# Side-chain edits in a minibinder against an anti-sigma factor antagonist

An arginine in a loop, flanked by nonpolar helical residues, is the most distinctive feature of this site on the target, an anti-sigma factor antagonist from Micromonosporaceae. All structures and binding outcomes described here were computational predictions, and none was measured.

Target sequence: MAAAHDDMQPITQEPARQLVEVSVTDPLDTSATPRVRALLDDAAALRPADLVVDMTACTYVDATGIGMLLDVHRKVWRDGGRLTLRNLSPKVARTLQLARVDRVLHVTGTAVGPANASS

Starting binder, 92 residues: GPEERRARLRERYDEYEGVADRYQDPEDEFILIAAFLATGQVDLFELIAEMVARRQGPDFVVRALDELARDMADDPEAQRVLRRQRRRIAAQ

Co-folded model of the target and the binder:
Amino acid sequence: MAAAHDDMQPITQEPARQLVEVSVTDPLDTSATPRVRALLDDAAALRPADLVVDMTACTYVDATGIGMLLDVHRKVWRDGGRLTLRNLSPKVARTLQLARVDRVLHVTGTAVGPANASS
Amino acid sequence: GPEERRARLRERYDEYEGVADRYQDPEDEFILIAAFLATGQVDLFELIAEMVARRQGPDFVVRALDELARDMADDPEAQRVLRRQRRRIAAQ
């Protein structure tokens, strides 16, 4: 009886995919956007196939923050990758929806605001 | 005071204008107009709408304002802001 389990959870290694994840822990407004932009630029420089931005702790975006996300999206897209926003609060999701950013950026795992309106 | 508030708006406008030069796709400029209104930044919304009207033409902004009015039909305050800005842009 060999160890037939896929317990090669070497765990920290996902070499084939080049997935990079960045957590945004600040509101995306004029004051925080330069710092977040620098982090996302560093991540984009790794030329990931997927750059995932976890927005769980981000409670607010303004137009400066949205513009920054679009700029990063274009940078990653030019290198053949995809920018994904994940775990948007209902307020942030509504803001992006009104601005139609969800048609340009890949958004997944959104907190459930639209479920009340969907049928 | 009022003069200092205007100076801060001008500073933010200059910073935004530098960023906006990188966004020449009209859909991106719609996104920025919509975001300022959706976040309640009414004075910046009015400035960006006028700036985009200079770049893309007033008709582009009038169409954007009409789309936002439909999207925000249940918000009477947004309707007042949108109507006022539409009149300003259309008169230019």

In the starting model, that arginine, target R100, formed salt bridges with E67 and D71 in binder helix 4. Helix 2 lay across target A63, L70, L98 and A99, while helix 1 reached target G67 and D71. Each variant was built on and compared with the parent, meaning the best design up to that point.

## 1. A to E at position 38

The edit A to E at position 38, in helix 2, was predicted to bind far worse. Binder A38 had rested against target T95 and L98, whereas with glutamate the binder could not be placed reliably on the target. A carboxylate is costly to remove from water, and this largely nonpolar patch probably offered little in return. The starting design remained the parent.

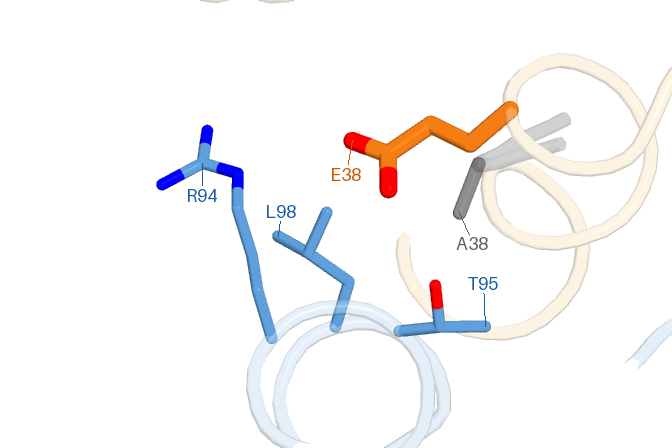
A to E at position 38, with the old side chain in gray, the new one in orange and target R94, T95 and L98 in blue. Dashes in these pictures mark polar contacts in a single prediction; the text goes by what most predictions agree on, which may be fewer bonds.

## 2. Y to L at position 16, D to I at position 28, A to V at position 38

With Y to L at position 16, D to I at position 28 and A to V at position 38, the modelled interface improved greatly. In helix 2, binder residue 28 exchanged a salt bridge with target R74 for nonpolar contact with L70 and V104, and V38 held the same partners as alanine, target T95 and L98. Residue 16, in helix 1, had no consistent partner before or after.

Nearby, binder E27 gained target V104, binder I31 gained R100 and V104 while losing A99, and binder T39 left target Y60. Fuller coverage of nonpolar surface plausibly explained the result, although no single edit could be credited. All three were carried forward.

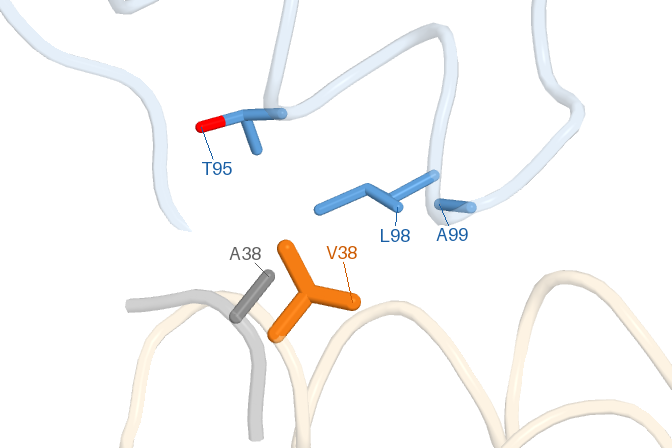
A to V at position 38, beside target T95, L98 and A99.

## 3. R to S at position 12

Predicted affinity was higher after R to S at position 12, in helix 1. The arginine had formed a hydrogen bond with target T64, which serine only grazed, and binder V19 now met target L70. Removing a long, flexible side chain may have let the helix settle more favorably. This variant became the parent.

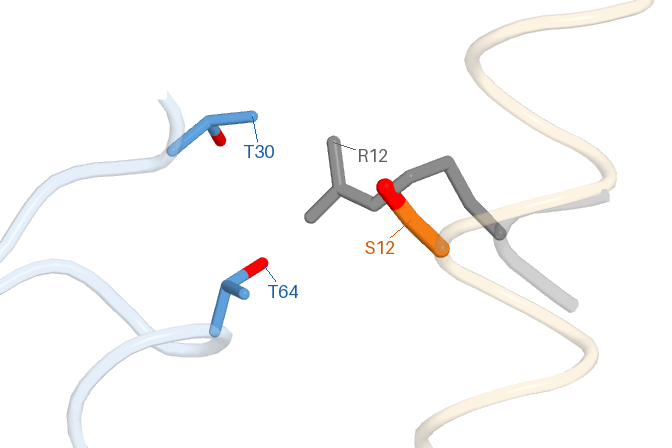
R to S at position 12, with target T30 and T64.

## 4. R to M at position 8, I to A at position 28, A to G at position 34

Combining R to M at position 8, I to A at position 28 and A to G at position 34 gave a much poorer predicted binder. Residue 8, in helix 1, made no lasting contact in either form. In helix 2, A28 lost the hold that isoleucine had on target L70 and V104, and G34 lost target A99. Binder V19 also left L70, and binder R22 came near the similarly charged target R74.

Lost nonpolar contact and the tendency of glycine to loosen helices were both plausible causes, but the edits were not tested separately. None was kept.

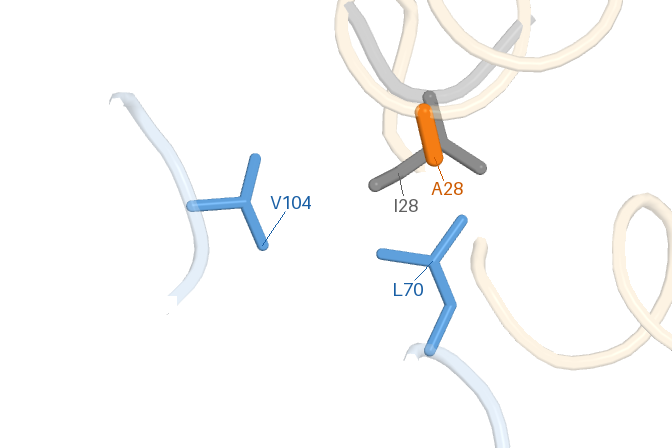
I to A at position 28, with target L70 and V104.

## 5. Y to E at position 23

The edit Y to E at position 23, in helix 1, was predicted to diminish binding. In the parent, the tyrosine lay against target L70, H73 and R74 and formed a hydrogen bond to the L70 backbone. Glutamate maintained none of this, which suggested that a negative charge near R74 could not replace the ring and its hydroxyl.

Although binder I31 gained target L70, binder V19 lost it, E27 left target V104, and R22 lost its backbone hydrogen bond with target R74. Tyrosine was retained.

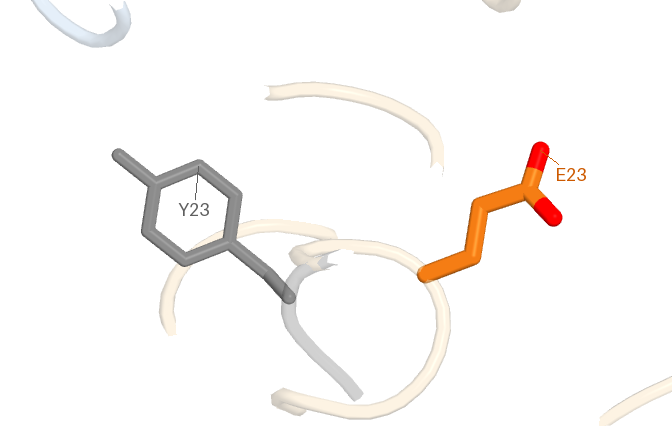
Y to E at position 23, with the old binder superimposed on the new pose and no target residue near enough to draw.

## 6. D to E at position 71

Predicted binding was about the same after D to E at position 71, in binder helix 4. Both acids formed a salt bridge with target R100, whose flexible side chain could presumably accommodate the extra methylene group. The edit was not adopted.

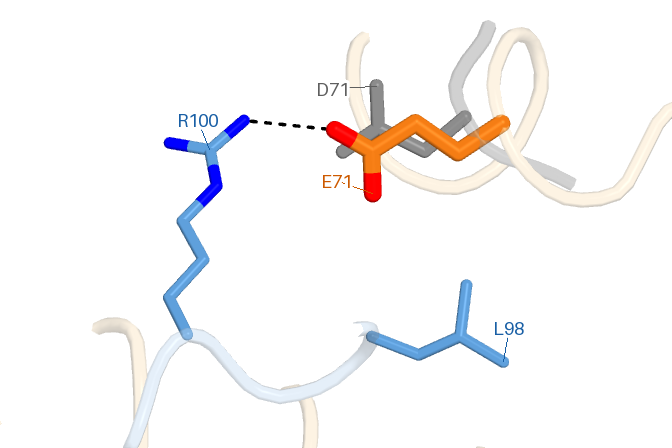
D to E at binder position 71, near target L98 and R100.

## 7. V to N at position 38

The modelled interface deteriorated sharply with V to N at position 38. Valine had sat against target T95 and L98, and its replacement left the complex without a dependable arrangement. Asparagine is uncharged and close to valine in size, so together with the glutamate result this pointed to polarity as the likely problem. V38 stayed.

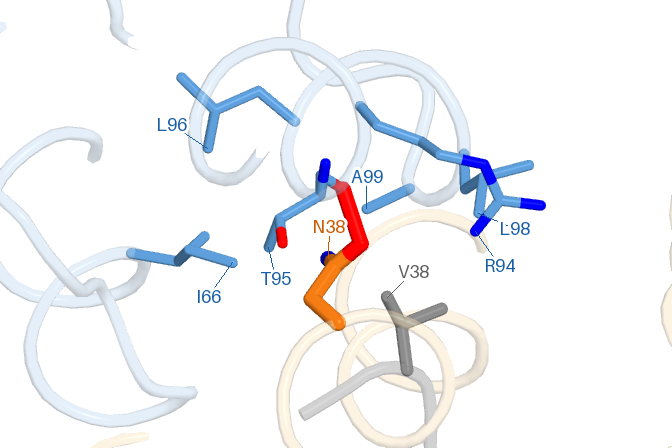
V to N at position 38, among target residues including I66, T95, L98 and A99.

## 8. I to V at position 31, V to I at position 38, E to Q at position 67

A variant carrying I to V at position 31, V to I at position 38 and E to Q at position 67 had far lower predicted affinity. In helix 2, binder I31 had fitted against target R100, V101 and V104, whereas the shorter valine only skimmed these and I66, L70 and A99. I38 kept target T95 and L98 and added A99. In helix 4, Q67 still touched target R100 but could not form the salt bridge.

A looser fit at 31, the altered shape at 38 or the missing charge at 67 could each have contributed. The parent was unchanged.

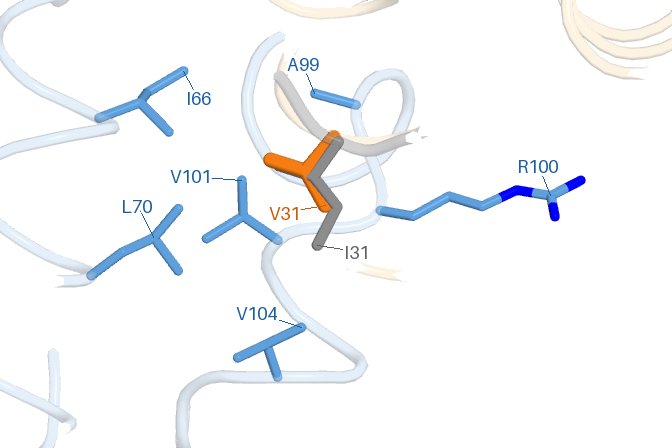
I to V at position 31, surrounded by target I66, L70, A99, R100, V101 and V104.

## 9. F to S at position 36

In helix 2, F to S at position 36 was predicted to boost binding. The phenylalanine had leaned on target A63, which serine scarcely reached. Meanwhile, helix 1 gained contacts, with binder E15 meeting target T64 and binder L16 meeting A63. The bulky ring may have kept that helix from approaching, so that its own contact cost more than it supplied. S36 was carried forward.

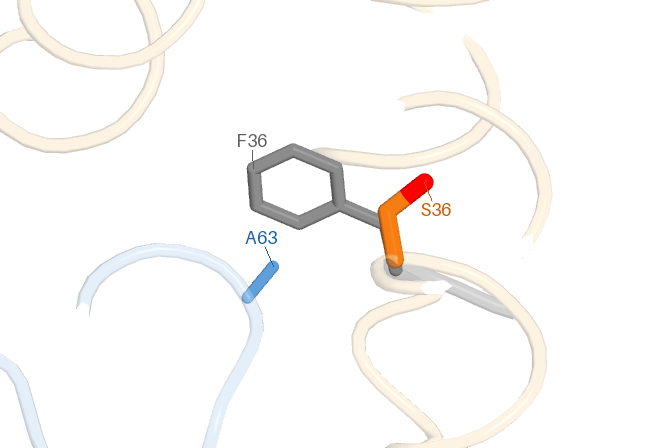
F to S at position 36, next to target A63.

## 10. I to W at position 31

The variant with I to W at position 31 was a far poorer predicted binder. Tryptophan kept target V101 and V104 but exchanged R100 for L70. Binder V19 and Y23 both lost their nonpolar contact with L70, and binder R22 lost its backbone hydrogen bond with target R74. The large indole probably crowded helix 1 off the surface it shared with helix 2. Isoleucine was kept.

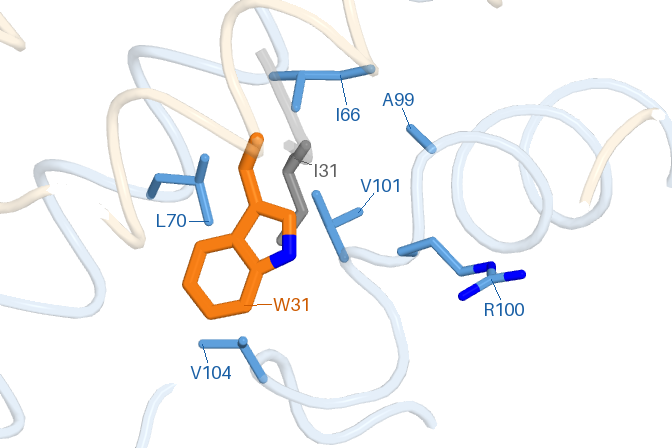
I to W at position 31, with target residues including L70, R100, V101 and V104.

## 11. D to Y at position 71

Changing D to Y at position 71 left predicted affinity essentially level. In place of the salt bridge, the binder tyrosine formed a hydrogen bond with target R100 and rested on L98, while binder E67 added close contact with R100. These gains may have offset the lost charge, or that salt bridge may have contributed little. The parent kept its aspartate.

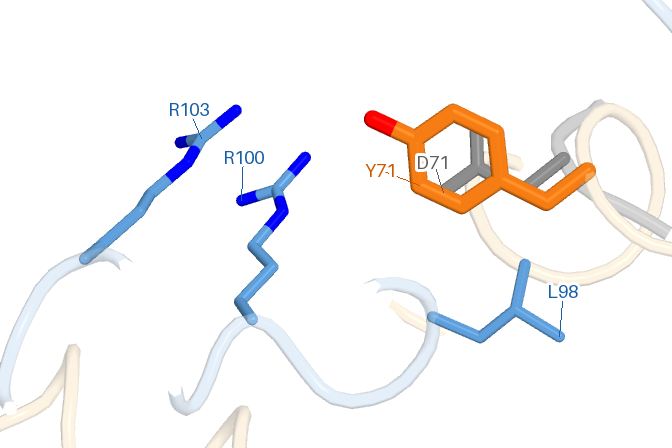
D to Y at binder position 71, with target L98, R100 and R103.

## 12. V to L at position 38

With V to L at position 38, the design was predicted to bind about as well as the parent. The side chain moved from target T95 and L98 to L98 and A99. Binder T39 gained a backbone hydrogen bond with target Y60, and binder D71 traded its salt bridge to R100 for contact with L98. The patch apparently had room for a larger nonpolar residue without rewarding it, and valine remained.

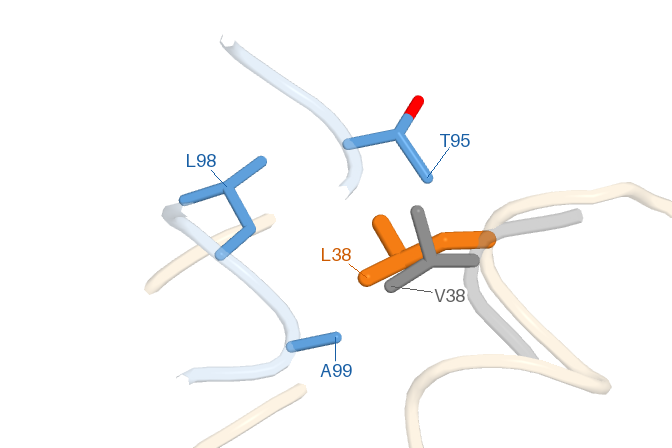
V to L at position 38, against target T95, L98 and A99.

## 13. E to D at position 27

The edit E to D at position 27, in helix 2, made little difference to predicted binding. Glutamate had touched target V104, whereas the shorter aspartate found no regular partner. That contact was probably dispensable because binder I28 and I31 also covered V104. The edit was set aside.

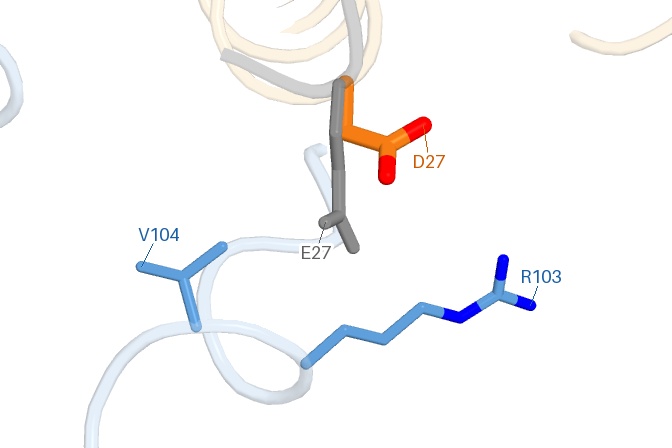
E to D at position 27, near target R103 and V104.

## 14. Q to N at position 41

The modelled interface neither improved nor deteriorated appreciably with Q to N at position 41, in a binder loop. Glutamine had lain against target D62 and formed a hydrogen bond to the A63 backbone. Asparagine lost these interactions, and binder E27 left target V104. The contacts alone did not explain why this cost so little, and Q41 was retained.

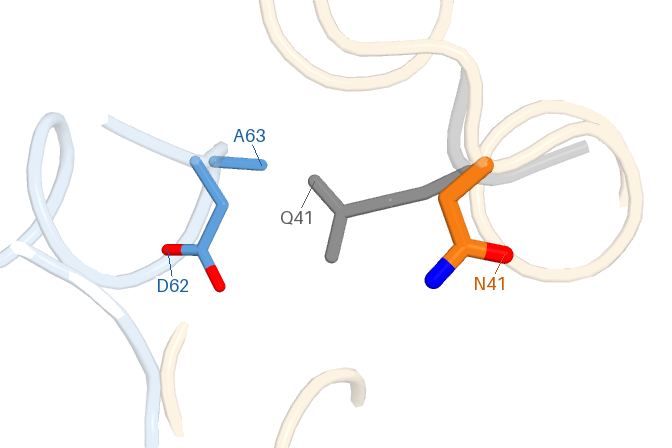
Q to N at position 41, beside target D62 and A63.

## 15. E to Q at position 15, V to L at position 38, F to L at position 45

Together, E to Q at position 15, V to L at position 38 and F to L at position 45 gave a comparable predicted binder. In helix 1, Q15 stayed against target T64 but lost the salt bridge with R37. L38 again shifted from target T95 toward A99 while keeping L98, and binder D71 again lost its salt bridge with target R100. Residue 45, in helix 3, had no persistent target contact in either form. Neither salt bridge seemed essential, although opposing effects could have cancelled. No edit was carried forward.

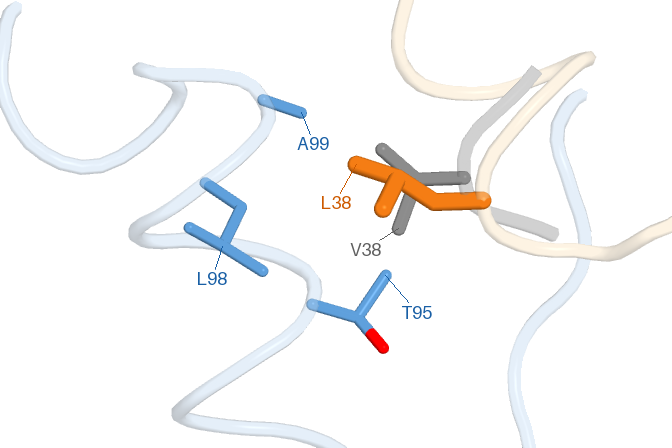
V to L at position 38 in the combined variant, with target T95, L98 and A99.

## 16. E to W at position 15

Predicted affinity hardly moved with E to W at position 15. Glutamate had paired with target R37 and touched T64, whereas tryptophan spread over T33, R37, T64 and M68. Binder E27 also lost target V104. The broader contact may only have compensated for the lost salt bridge, and the parent stood.

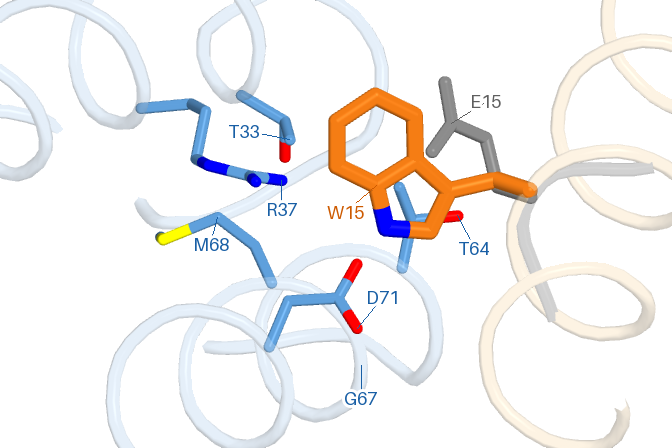
E to W at position 15, with target residues including T33, R37, T64 and M68.

## 17. L to V at position 16

The edit L to V at position 16, in helix 1, was predicted to leave binding much as it was. Leucine had sat on target A63, which valine merely brushed. Binder R8 gained contact with target T30, and binder Q41 formed a hydrogen bond with target D62, perhaps balancing the loss. Leucine was kept.

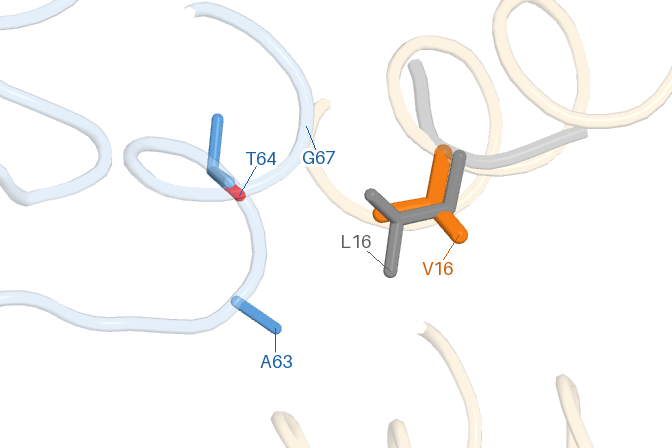
L to V at position 16, near target A63, T64 and G67.

## The best design and what the predictions favored

Variant 9 was the best overall and was predicted to bind far better than the start. It carried R to S at position 12, Y to L at position 16, D to I at position 28, F to S at position 36 and A to V at position 38.

Final sequence: GPEERRARLRESYDELEGVADRYQDPEIEFILIAASLVTGQVDLFELIAEMVARRQGPDFVVRALDELARDMADDPEAQRVLRRQRRRIAAQ

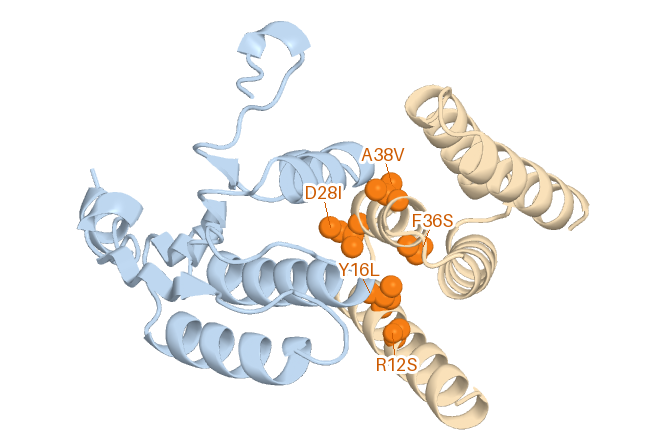
The whole final complex, with the target in pale blue, the binder in pale orange and side chains that differ from the start as orange spheres.

The predictions favored a nonpolar face on binder helix 2: I28 against target L70 and V104, I31 against R100, V101 and V104, A34 against A99, and valine or leucine at 38 against L98. Support for I28 and A34 came only from combined edits. In helix 1, they favored tyrosine at 23, lying across target L70, H73 and R74. Serine was preferred to the larger starting residues at 12 and 36, and in the final model binder S12 formed hydrogen bonds with target T30 and T64.

Binder E67 and D71 paired with target R100, although position 71 also accepted tyrosine and 67 was never edited alone. Positions 15, 16, 27 and 41 tolerated the replacements tried. The predictions argued against a polar or charged residue at 38, tryptophan at 31, glutamate at 23 and, less certainly, trimming the nonpolar side chains at 28, 31 and 34.